Researcher: The target is the stress-response A/B barrel domain-containing protein from Hypocreales.

Target sequence: MLTTPPRTCFEHHSIDSRPDHRYSNQQTKKMAPVTHIVLFEFKPEVTKTQRDELSAEMLGLKDKCIHSKTQKPYILRSSGGTDNSIEGLQHGITHAFVVEFASVEDRQYYVKEDPAHIAFVNKLFPFLAKPYIIDFTPGEFN

Starting minibinder: MMVEEVYRMIDEYAEELAEKGLTKEEARKAFKEFRKENGLDENFSQWYTTVFMYSFEDAQEKVEEERRAKQ

In silico complex, binder last:
């Protein structure tokens, strides 16, 4: 029967035809929390005042980012700061931010769709020499 | 170039590659050339690649759903 409409990525069929635990694992992965780490290296001409303003705007996204489907804030936690490590292994990185999401879907919305985040990225990128990103689900080591 | 335009370009390319049946590894390699061809800043390659791989995985799911629906 071909009457079932396509759905979002939440409801899909396995590639192989065996019923198994993959439906449970797929659902768990989509609901799994995500920690999103963003590290900044600013261009040398960027002033401290500019970096401080951008840092405040980055942290302010927690209040500005509203999910279109729920009309509610969806960033669980957001923190950041300037590097104060002593090992000398920061490789030009000066600023770090940690953003926590309840699900993969919320992180994908943040990155690809959220208009407040997109506006901030468009403002931010001209000041960066390079961003660095690592994301993980707490407790998963693959 | 504005991020929205880049994301649209990425989504369209991801859909094209998924319809062609590329693997994730093949798509990632093809996207490397796509970034060069479209002048995407190399310092942002990790960001763009992450967005691309999400789009490609979503597109793969759509292609598989359509294939199964035609059986």
């Amino acid at each position: 029967m071909l009457t079932t409409p396509p759905r979002t990525c939440f409801e899909h069929h396995s590639i192989d035809s065996r019923p198994d635990h993959r439906y449970s694992n797929q659902q768990t992965k989509k609901m799994a929390p995500v920690t999103h780490i963003v590290l900044f290296e600013f261009k040398p001409e960027v002033t401290k005042t500019q970096r401080d303003e951008l840092s405040a705007e980055m942290l302010g996204l927690k209040d500005k980012c509203i999910h279109s489907k729920t009309q509610k804030p969806y960033i669980l936690r957001s923190s950041g700061g300037t590097d104060n490590s002593i090992e000398g292994l920061q490789h030009g990185i000066t600023h770090a931010f940690v953003v926590e999401f309840a699900s993969v879907e919320d992180r994908q919305y943040y990155v690809k769709e959220d208009p407040a985040h997109i506006a901030f990225v468009n403002k931010l990128f001209p000041f960066l020499a390079k961003p660095y990103i690592i994301d993980f689900t707490p407790g998963e080591f693959n | 170039m504005m991020v929205e335009e880049v994301y649209r370009m990425i989504d369209e390319y991801a859909e094209e590659l998924a319809e062609k049946g590329l693997t994730k590894e093949e798509a990632r390699k093809a996207f490397k050339e796509f970034r060069k061809e479209n002048g995407l800043d190399e310092n942002f390659s990790q960001w763009y690649t992450t967005v691309f791989m999400y789009s490609f995985e979503d597109a793969q799911e759509k292609v598989e759903e359509e294939r199964r629906a035609k059986q």

Modeller: All structures here are computed, and every effect on binding is a prediction, not a measurement.

Researcher: What does N43->G + R68->A do to the binder in the first round?

Modeller: Predicted binding is essentially unchanged, so the starting design remains the parent sequence. Binder N43, in a loop, rests against target K130, whereas glycine has no side chain and only grazes that area. Binder position 68, in helix 3, makes no lasting target contact as either residue.

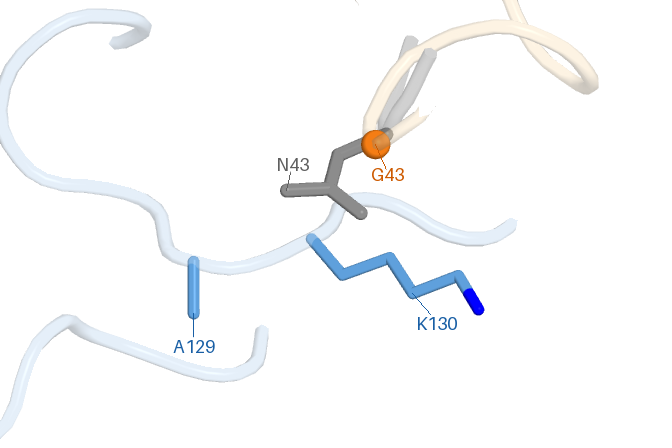
N43->G near target A129 and K130, with the old side chain in gray, the new residue in orange and target residues in blue. The close-ups each come from a single predicted structure, whose polar contacts are dashed; only those that persist from model to model count as bonds in the text.

Researcher: What about Y7->F + N43->E + W47->L + V51->D?

Modeller: The variant underperforms badly in silico, with no reliable bound arrangement. In the parent sequence, Y7 meets target K112 and W47 lies against target F125 and I133. Shrinking the tryptophan and placing an acid near target V111 may spoil a hydrophobic patch, though no single substitution can be blamed.

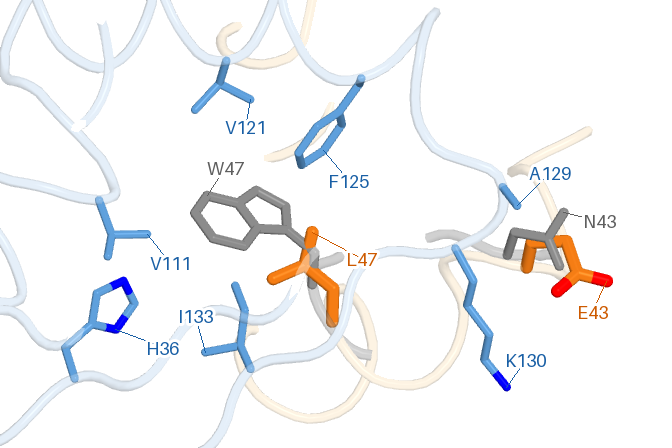
W47->L and N43->E, with target residues including F125, K130 and I133.

Researcher: And Y54->Q + S55->E, in helix 3?

Modeller: That pair is expected to reduce affinity sharply, and the binder cannot be placed with confidence. Binder Y54 lies along target R107 and Q108 and hydrogen-bonds to the arginine, while binder S55 bonds to target K112. Glutamine lacks the broad ring, and glutamate apparently does not compensate despite the positive charges nearby.

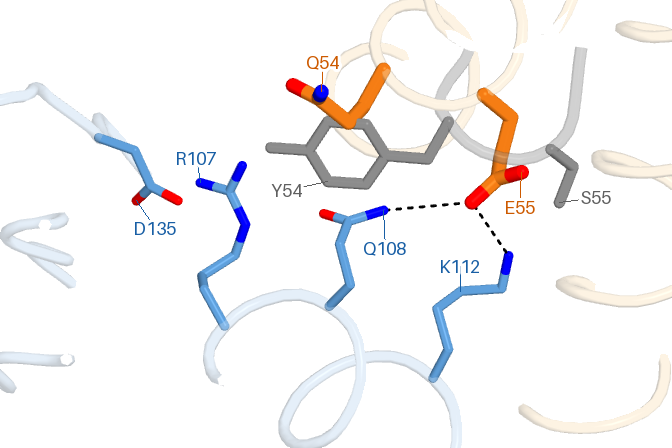
Y54->Q and S55->E beside target R107, Q108, K112 and D135.

Researcher: How does M2->L + R68->A fare?

Modeller: Predicted binding is weaker. Binder M2, in the opening loop, sits against target N122, which the branched leucine hardly reaches. Since R68->A is away from the interface and also appears in the neutral first round, the leucine is the likelier cause.

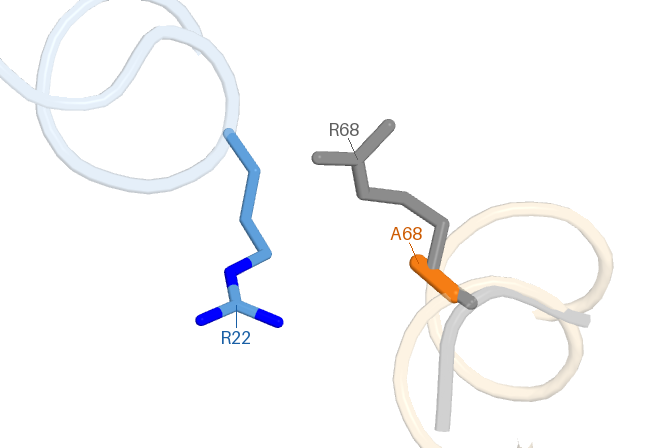
R68->A with target R22, the old binder laid onto the new pose.

Researcher: What happens with F44->K + Q46->H?

Modeller: It outperforms the parent sequence in silico and replaces it. In the binder's loop, F44 offers only nonpolar contact with target F125, L128 and P131. Lysine still touches target F125 and P131, and adds hydrogen bonds to the backbone of F125 and L128, a good use of its long hydrocarbon stem and amino tip.

In helix 3, binder H46 loses the glutamine's hydrogen bond to the target I133 backbone but lies against both Y132 and I133. Binder Y48 also comes to meet target F125, and binder T50 meets target I133. The credit belongs to the pair.

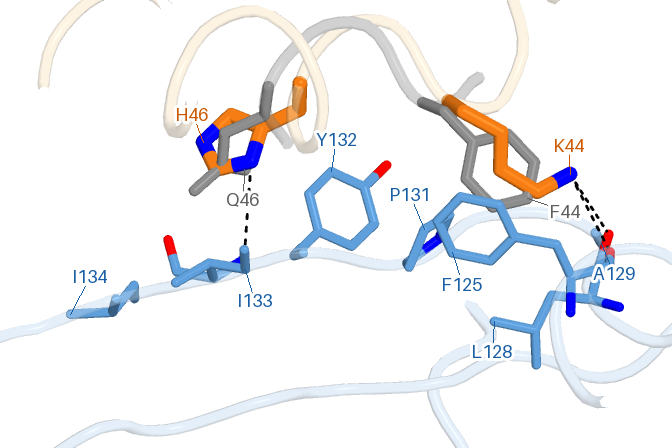
F44->K and Q46->H among target residues including F125, L128, P131, Y132 and I133.

Researcher: What does Y48->W do on its own?

Modeller: It is expected to enhance affinity greatly, and is carried forward. Both rings, on helix 3, rest on target F125, but the larger indole probably covers that phenylalanine better. Binder K44 settles against target L128 while losing its bond to the F125 backbone, and binder Y54 gains a backbone hydrogen bond with target Q108.

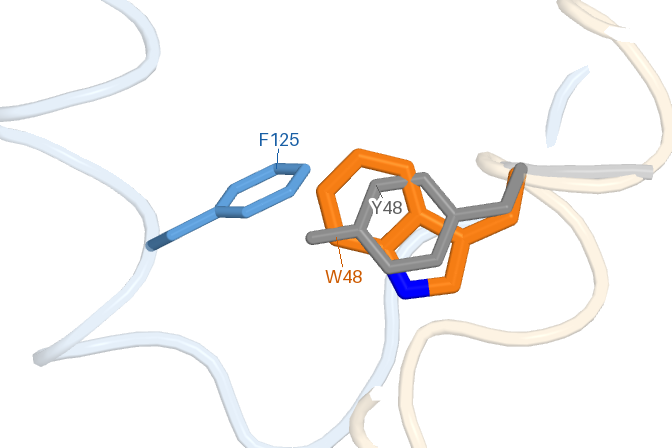
Y48->W next to target F125.

Researcher: How about D11->E + Y13->L + R35->A + K70->S?

Modeller: Predicted binding is stronger, making this the parent sequence. In helix 1, binder position 11 gives up its salt bridge to target K112, and the other substituted positions have no stable target contact before or after.

Elsewhere, binder N43 meets target K130, binder W47 reaches target V111, and binder K44 regains its bond to the target F125 backbone. The binder's N-terminal end loosens from target V121 and N122. These mixed shifts do not clearly explain the gain.

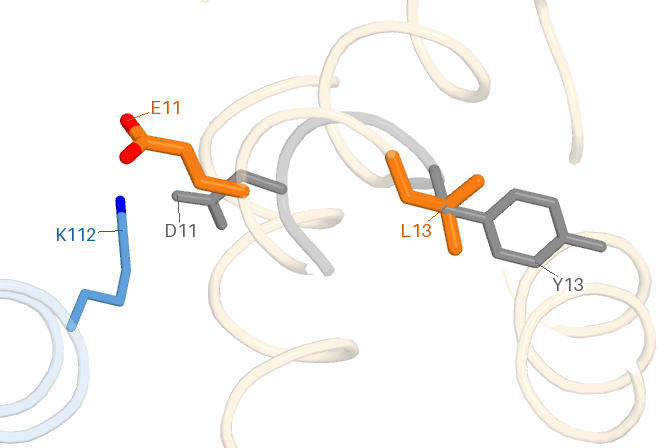
D11->E and Y13->L, shown with target K112.

Researcher: What comes of V3->T + H46->G + Y54->W + D58->N?

Modeller: Expected affinity falls steeply, and no dependable complex emerges. In the current parent sequence, H46 bonds to the target I133 backbone, Y54 bonds to target R107 and D135, and D58 bonds to target Q108 and forms a salt bridge with K112. Glycine may loosen helix 3, tryptophan lacks the tyrosine's hydroxyl, and asparagine removes the charge, so several causes are plausible.

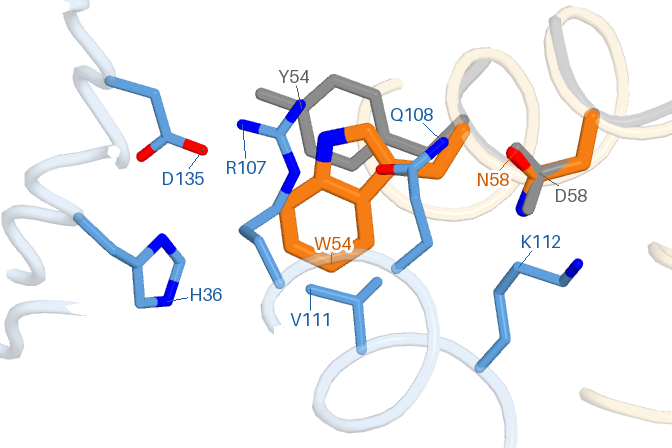
Y54->W and D58->N laid onto the earlier design's pose, near target R107, Q108, K112 and D135.

Researcher: And V3->N + K44->I?

Modeller: Predicted binding is much weaker. Binder N3, in helix 1, hydrogen-bonds to target N122. Binder I44 touches target F125 and P131, but its side chain cannot bond to the backbone of F125 or L128, which probably explains the decline. Binder N43 and H46 also slip away from target K130 and Y132, respectively.

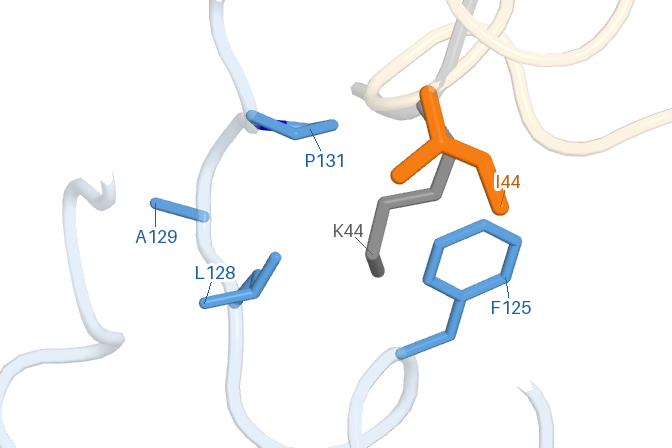
K44->I beside target F125, L128, A129 and P131.

Researcher: What is the result for M2->T + Y7->W + Y54->Q + D58->H?

Modeller: It underperforms by a wide margin in silico, without a trustworthy placement on the target. Binder Y7, now against target I118, becomes bulkier. Helix 3 loses the ring lying across target R107, Q108 and V111 and the acid facing target K112. Those losses are plausible causes, but this round cannot separate them from the rest.

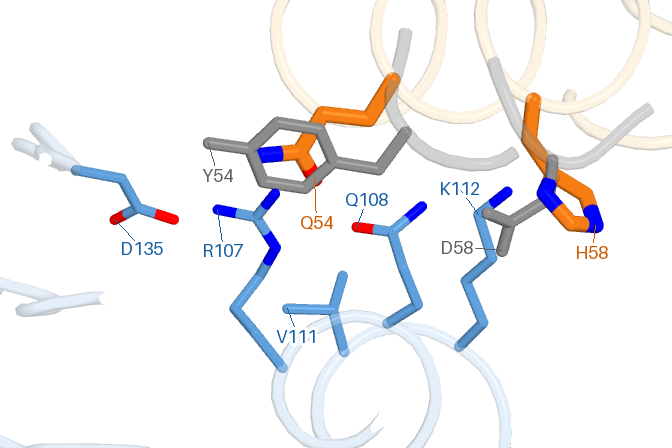
Y54->Q and D58->H with target R107, Q108, V111, K112 and D135.

Researcher: What about K44->G + Y54->F?

Modeller: Together they are expected to reduce affinity severely, leaving the binding geometry uncertain. Glycine removes the side chain that bonds to the target backbone at F125 and L128. Phenylalanine keeps the ring but drops the hydroxyl facing target R107 and D135. Separate polar anchors probably weaken at once.

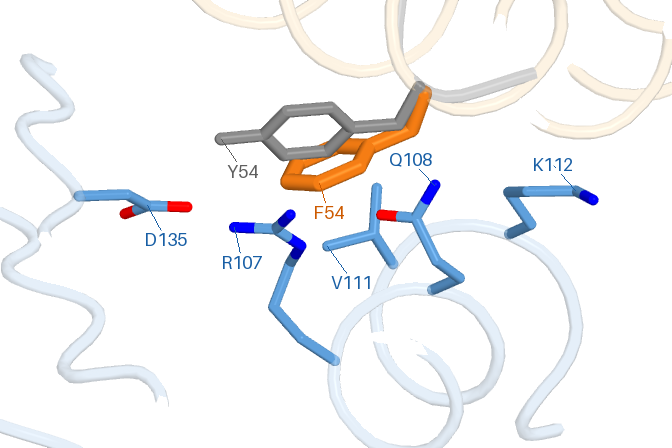
Y54->F laid onto the earlier design's pose, with target R107, Q108, V111, K112 and D135.

Researcher: How does M2->V + K44->N + H46->D + E61->K compare?

Modeller: Predicted binding is far weaker, with no convincing docked structure. Asparagine may be too short to replace binder K44, and aspartate lacks the ring that binder H46 sets against target Y132 and I133. Binder E61, in helix 3, forms a salt bridge with target K30, so a lysine there could turn attraction into repulsion.

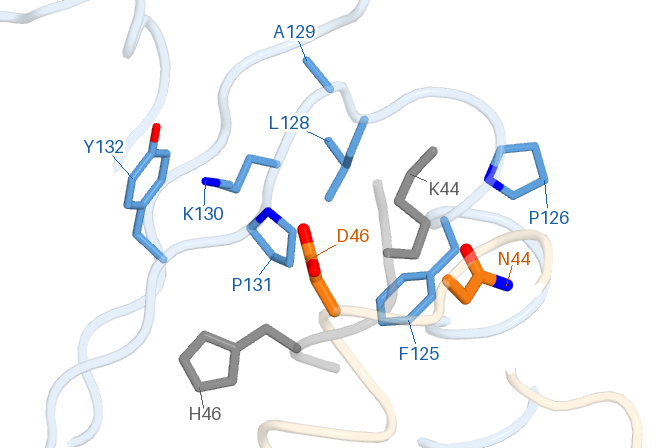
K44->N and H46->D near target residues including F125, L128, P131 and Y132.

Researcher: And Y54->Q + D58->A?

Modeller: This underperforms heavily in silico, and its position on the target is unresolved. Alanine can neither hydrogen-bond to target Q108 through its side chain nor pair with target K112, and glutamine offers no aromatic face. Every variant so far with binder Q54 fares poorly, although it always comes with other substitutions.

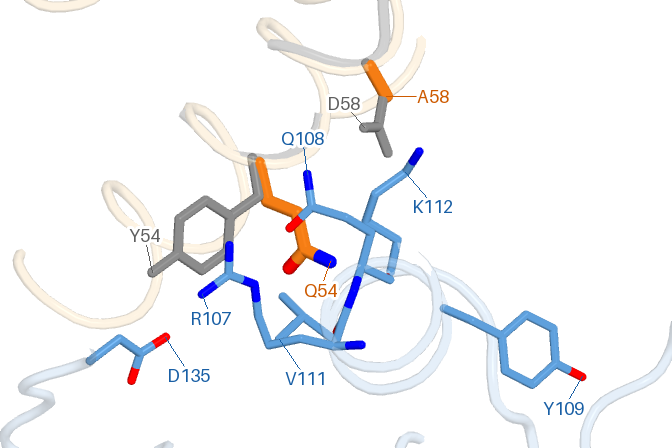
Y54->Q and D58->A laid onto the earlier design's pose, beside target R107, Q108, K112 and D135.

Researcher: What does Y7->N + E61->L give?

Modeller: Expected affinity is about the same, so the parent sequence stays. Binder position 7 trades contact with target I118 for a hydrogen bond to the target K112 backbone. Binder L61 leans on target Q26 in place of the salt bridge to K30. Closer contact at the binder's N-terminal end may offset losses elsewhere, including the bond from binder Y54 to target R107.

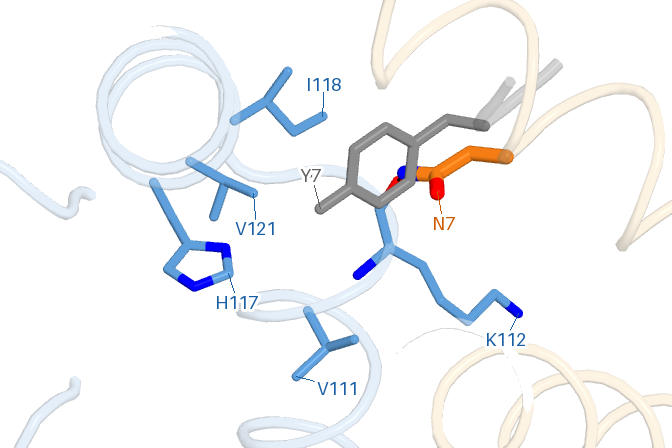
Y7->N among target V111, K112, H117, I118 and V121.

Researcher: How about M2->E + F34->Y?

Modeller: The pair is expected to enhance affinity and joins the parent sequence. Binder E2 only brushes target N122, like the methionine it replaces, and position 34 in helix 2 has no persistent target contact. Binder K44 gains contact with target P131, but the contacts offer little explanation beyond that.

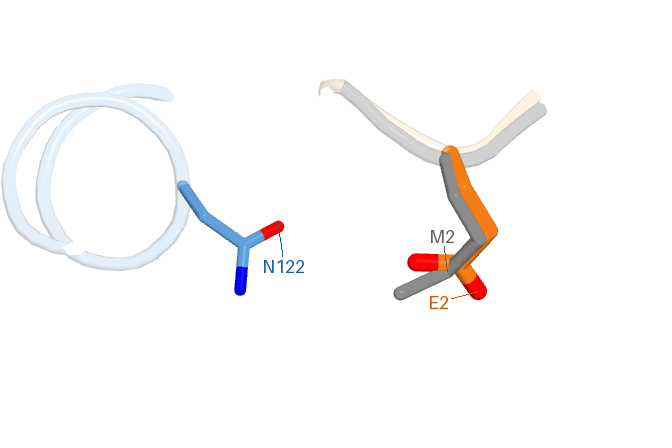
M2->E near target N122.

Researcher: What does K44->H do alone?

Modeller: Predicted binding is much weaker. Histidine still touches target F125 and L128 and bonds to the F125 backbone, but loses the bond to L128 and the contact with P131. Binder helix 3 also loses some of its hold on target Q108 and V111. This isolates position 44, and suggests that lysine's reach and charged tip suit this stretch of target backbone.

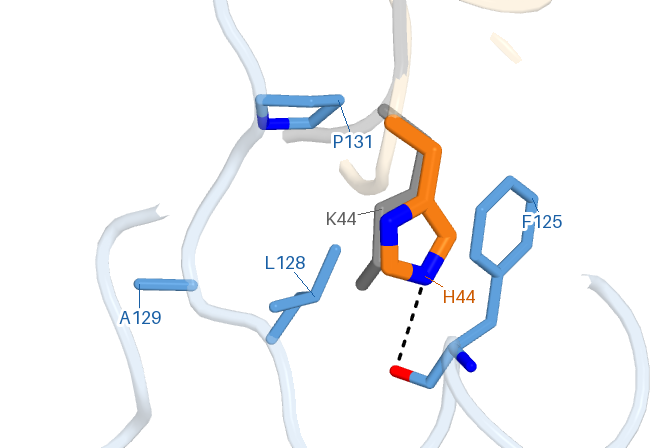
K44->H with target F125, L128, A129 and P131.

Researcher: And E2->W + E61->H?

Modeller: It markedly underperforms in silico. Binder W2 rests on target N122, while binder H61 touches target Q26 and gives up the salt bridge to K30. That bridge also disappears in the neutral round containing E61->L, so it is an incomplete explanation. Binder W47 losing contact with target V111 and H117 may contribute.

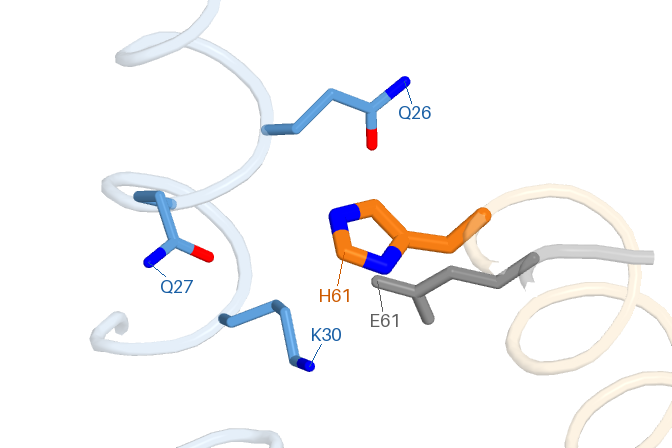
E61->H beside target Q26, Q27 and K30.

Researcher: What happens with Y54->F + E61->Q?

Modeller: A large drop in affinity is expected. Binder F54 stays against target R107 and V111 but cannot hydrogen-bond to R107 or D135. Binder Q61 touches target K30 without a salt bridge, and binder W47 again leaves target V111 and H117. The missing hydroxyl is a likely cause, perhaps through target D135, since the round containing E61->L tolerates losing the R107 bond. Neither substitution is tested alone.

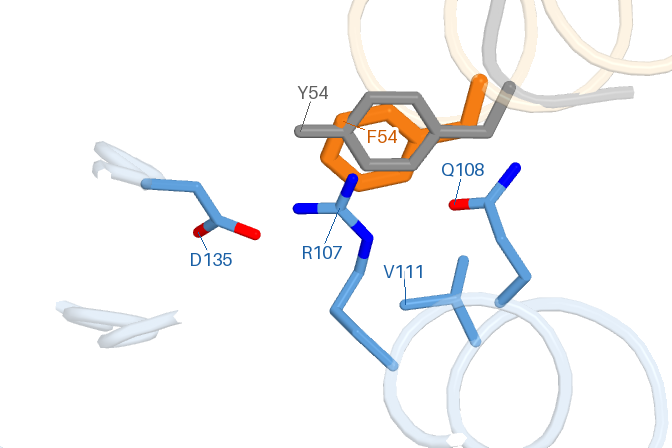
Y54->F next to target R107, Q108, V111 and D135.

Researcher: Which design is best overall?

Modeller: It is the one carrying M2->E + D11->E + Y13->L + F34->Y + R35->A + F44->K + Q46->H + Y48->W + K70->S. Its predicted binding is far stronger than the starting design's, and its interface is modelled with confidence.

Final sequence: MEVEEVYRMIEELAEELAEKGLTKEEARKAFKEYAKENGLDENKSHWWTTVFMYSFEDAQEKVEEERRASQ

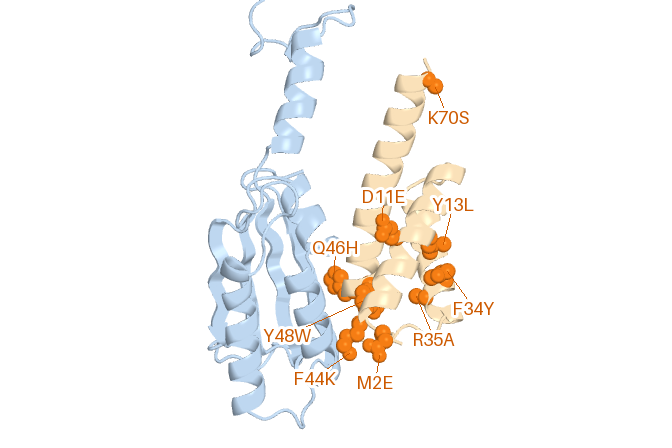
The whole final complex, with the target in pale blue, the binder in pale orange and side chains that differ from the start as orange spheres.

Researcher: What does this target want from a binder?

Modeller: The predictions favor an interface carried by binder helix 3 and the loop before it. The clearest evidence, from single substitutions, supports lysine at 44, reaching the target backbone at F125 and L128, and tryptophan at 48, covering target F125.

The other preferences rest on contacts and combined substitutions. Binder H46 supplies a polar ring beside target Y132 and I133, and binder W47 a large hydrophobic surface for target V111, H117, F125 and I133. Binder Y54 provides both a ring and a hydroxyl for the site around target R107 and D135, while an acid at binder 58 complements target Q108 and K112. Binder Y7 and E61 appear more negotiable, at least when replaced together by asparagine and leucine.

The predictions argue against shorter or purely nonpolar side chains at binder 44, and against replacing Y54, even with another aromatic. More tentatively, they disfavor glycine or aspartate at 46, a smaller residue at 47, a negative charge at 51 and removal of the acid at 58.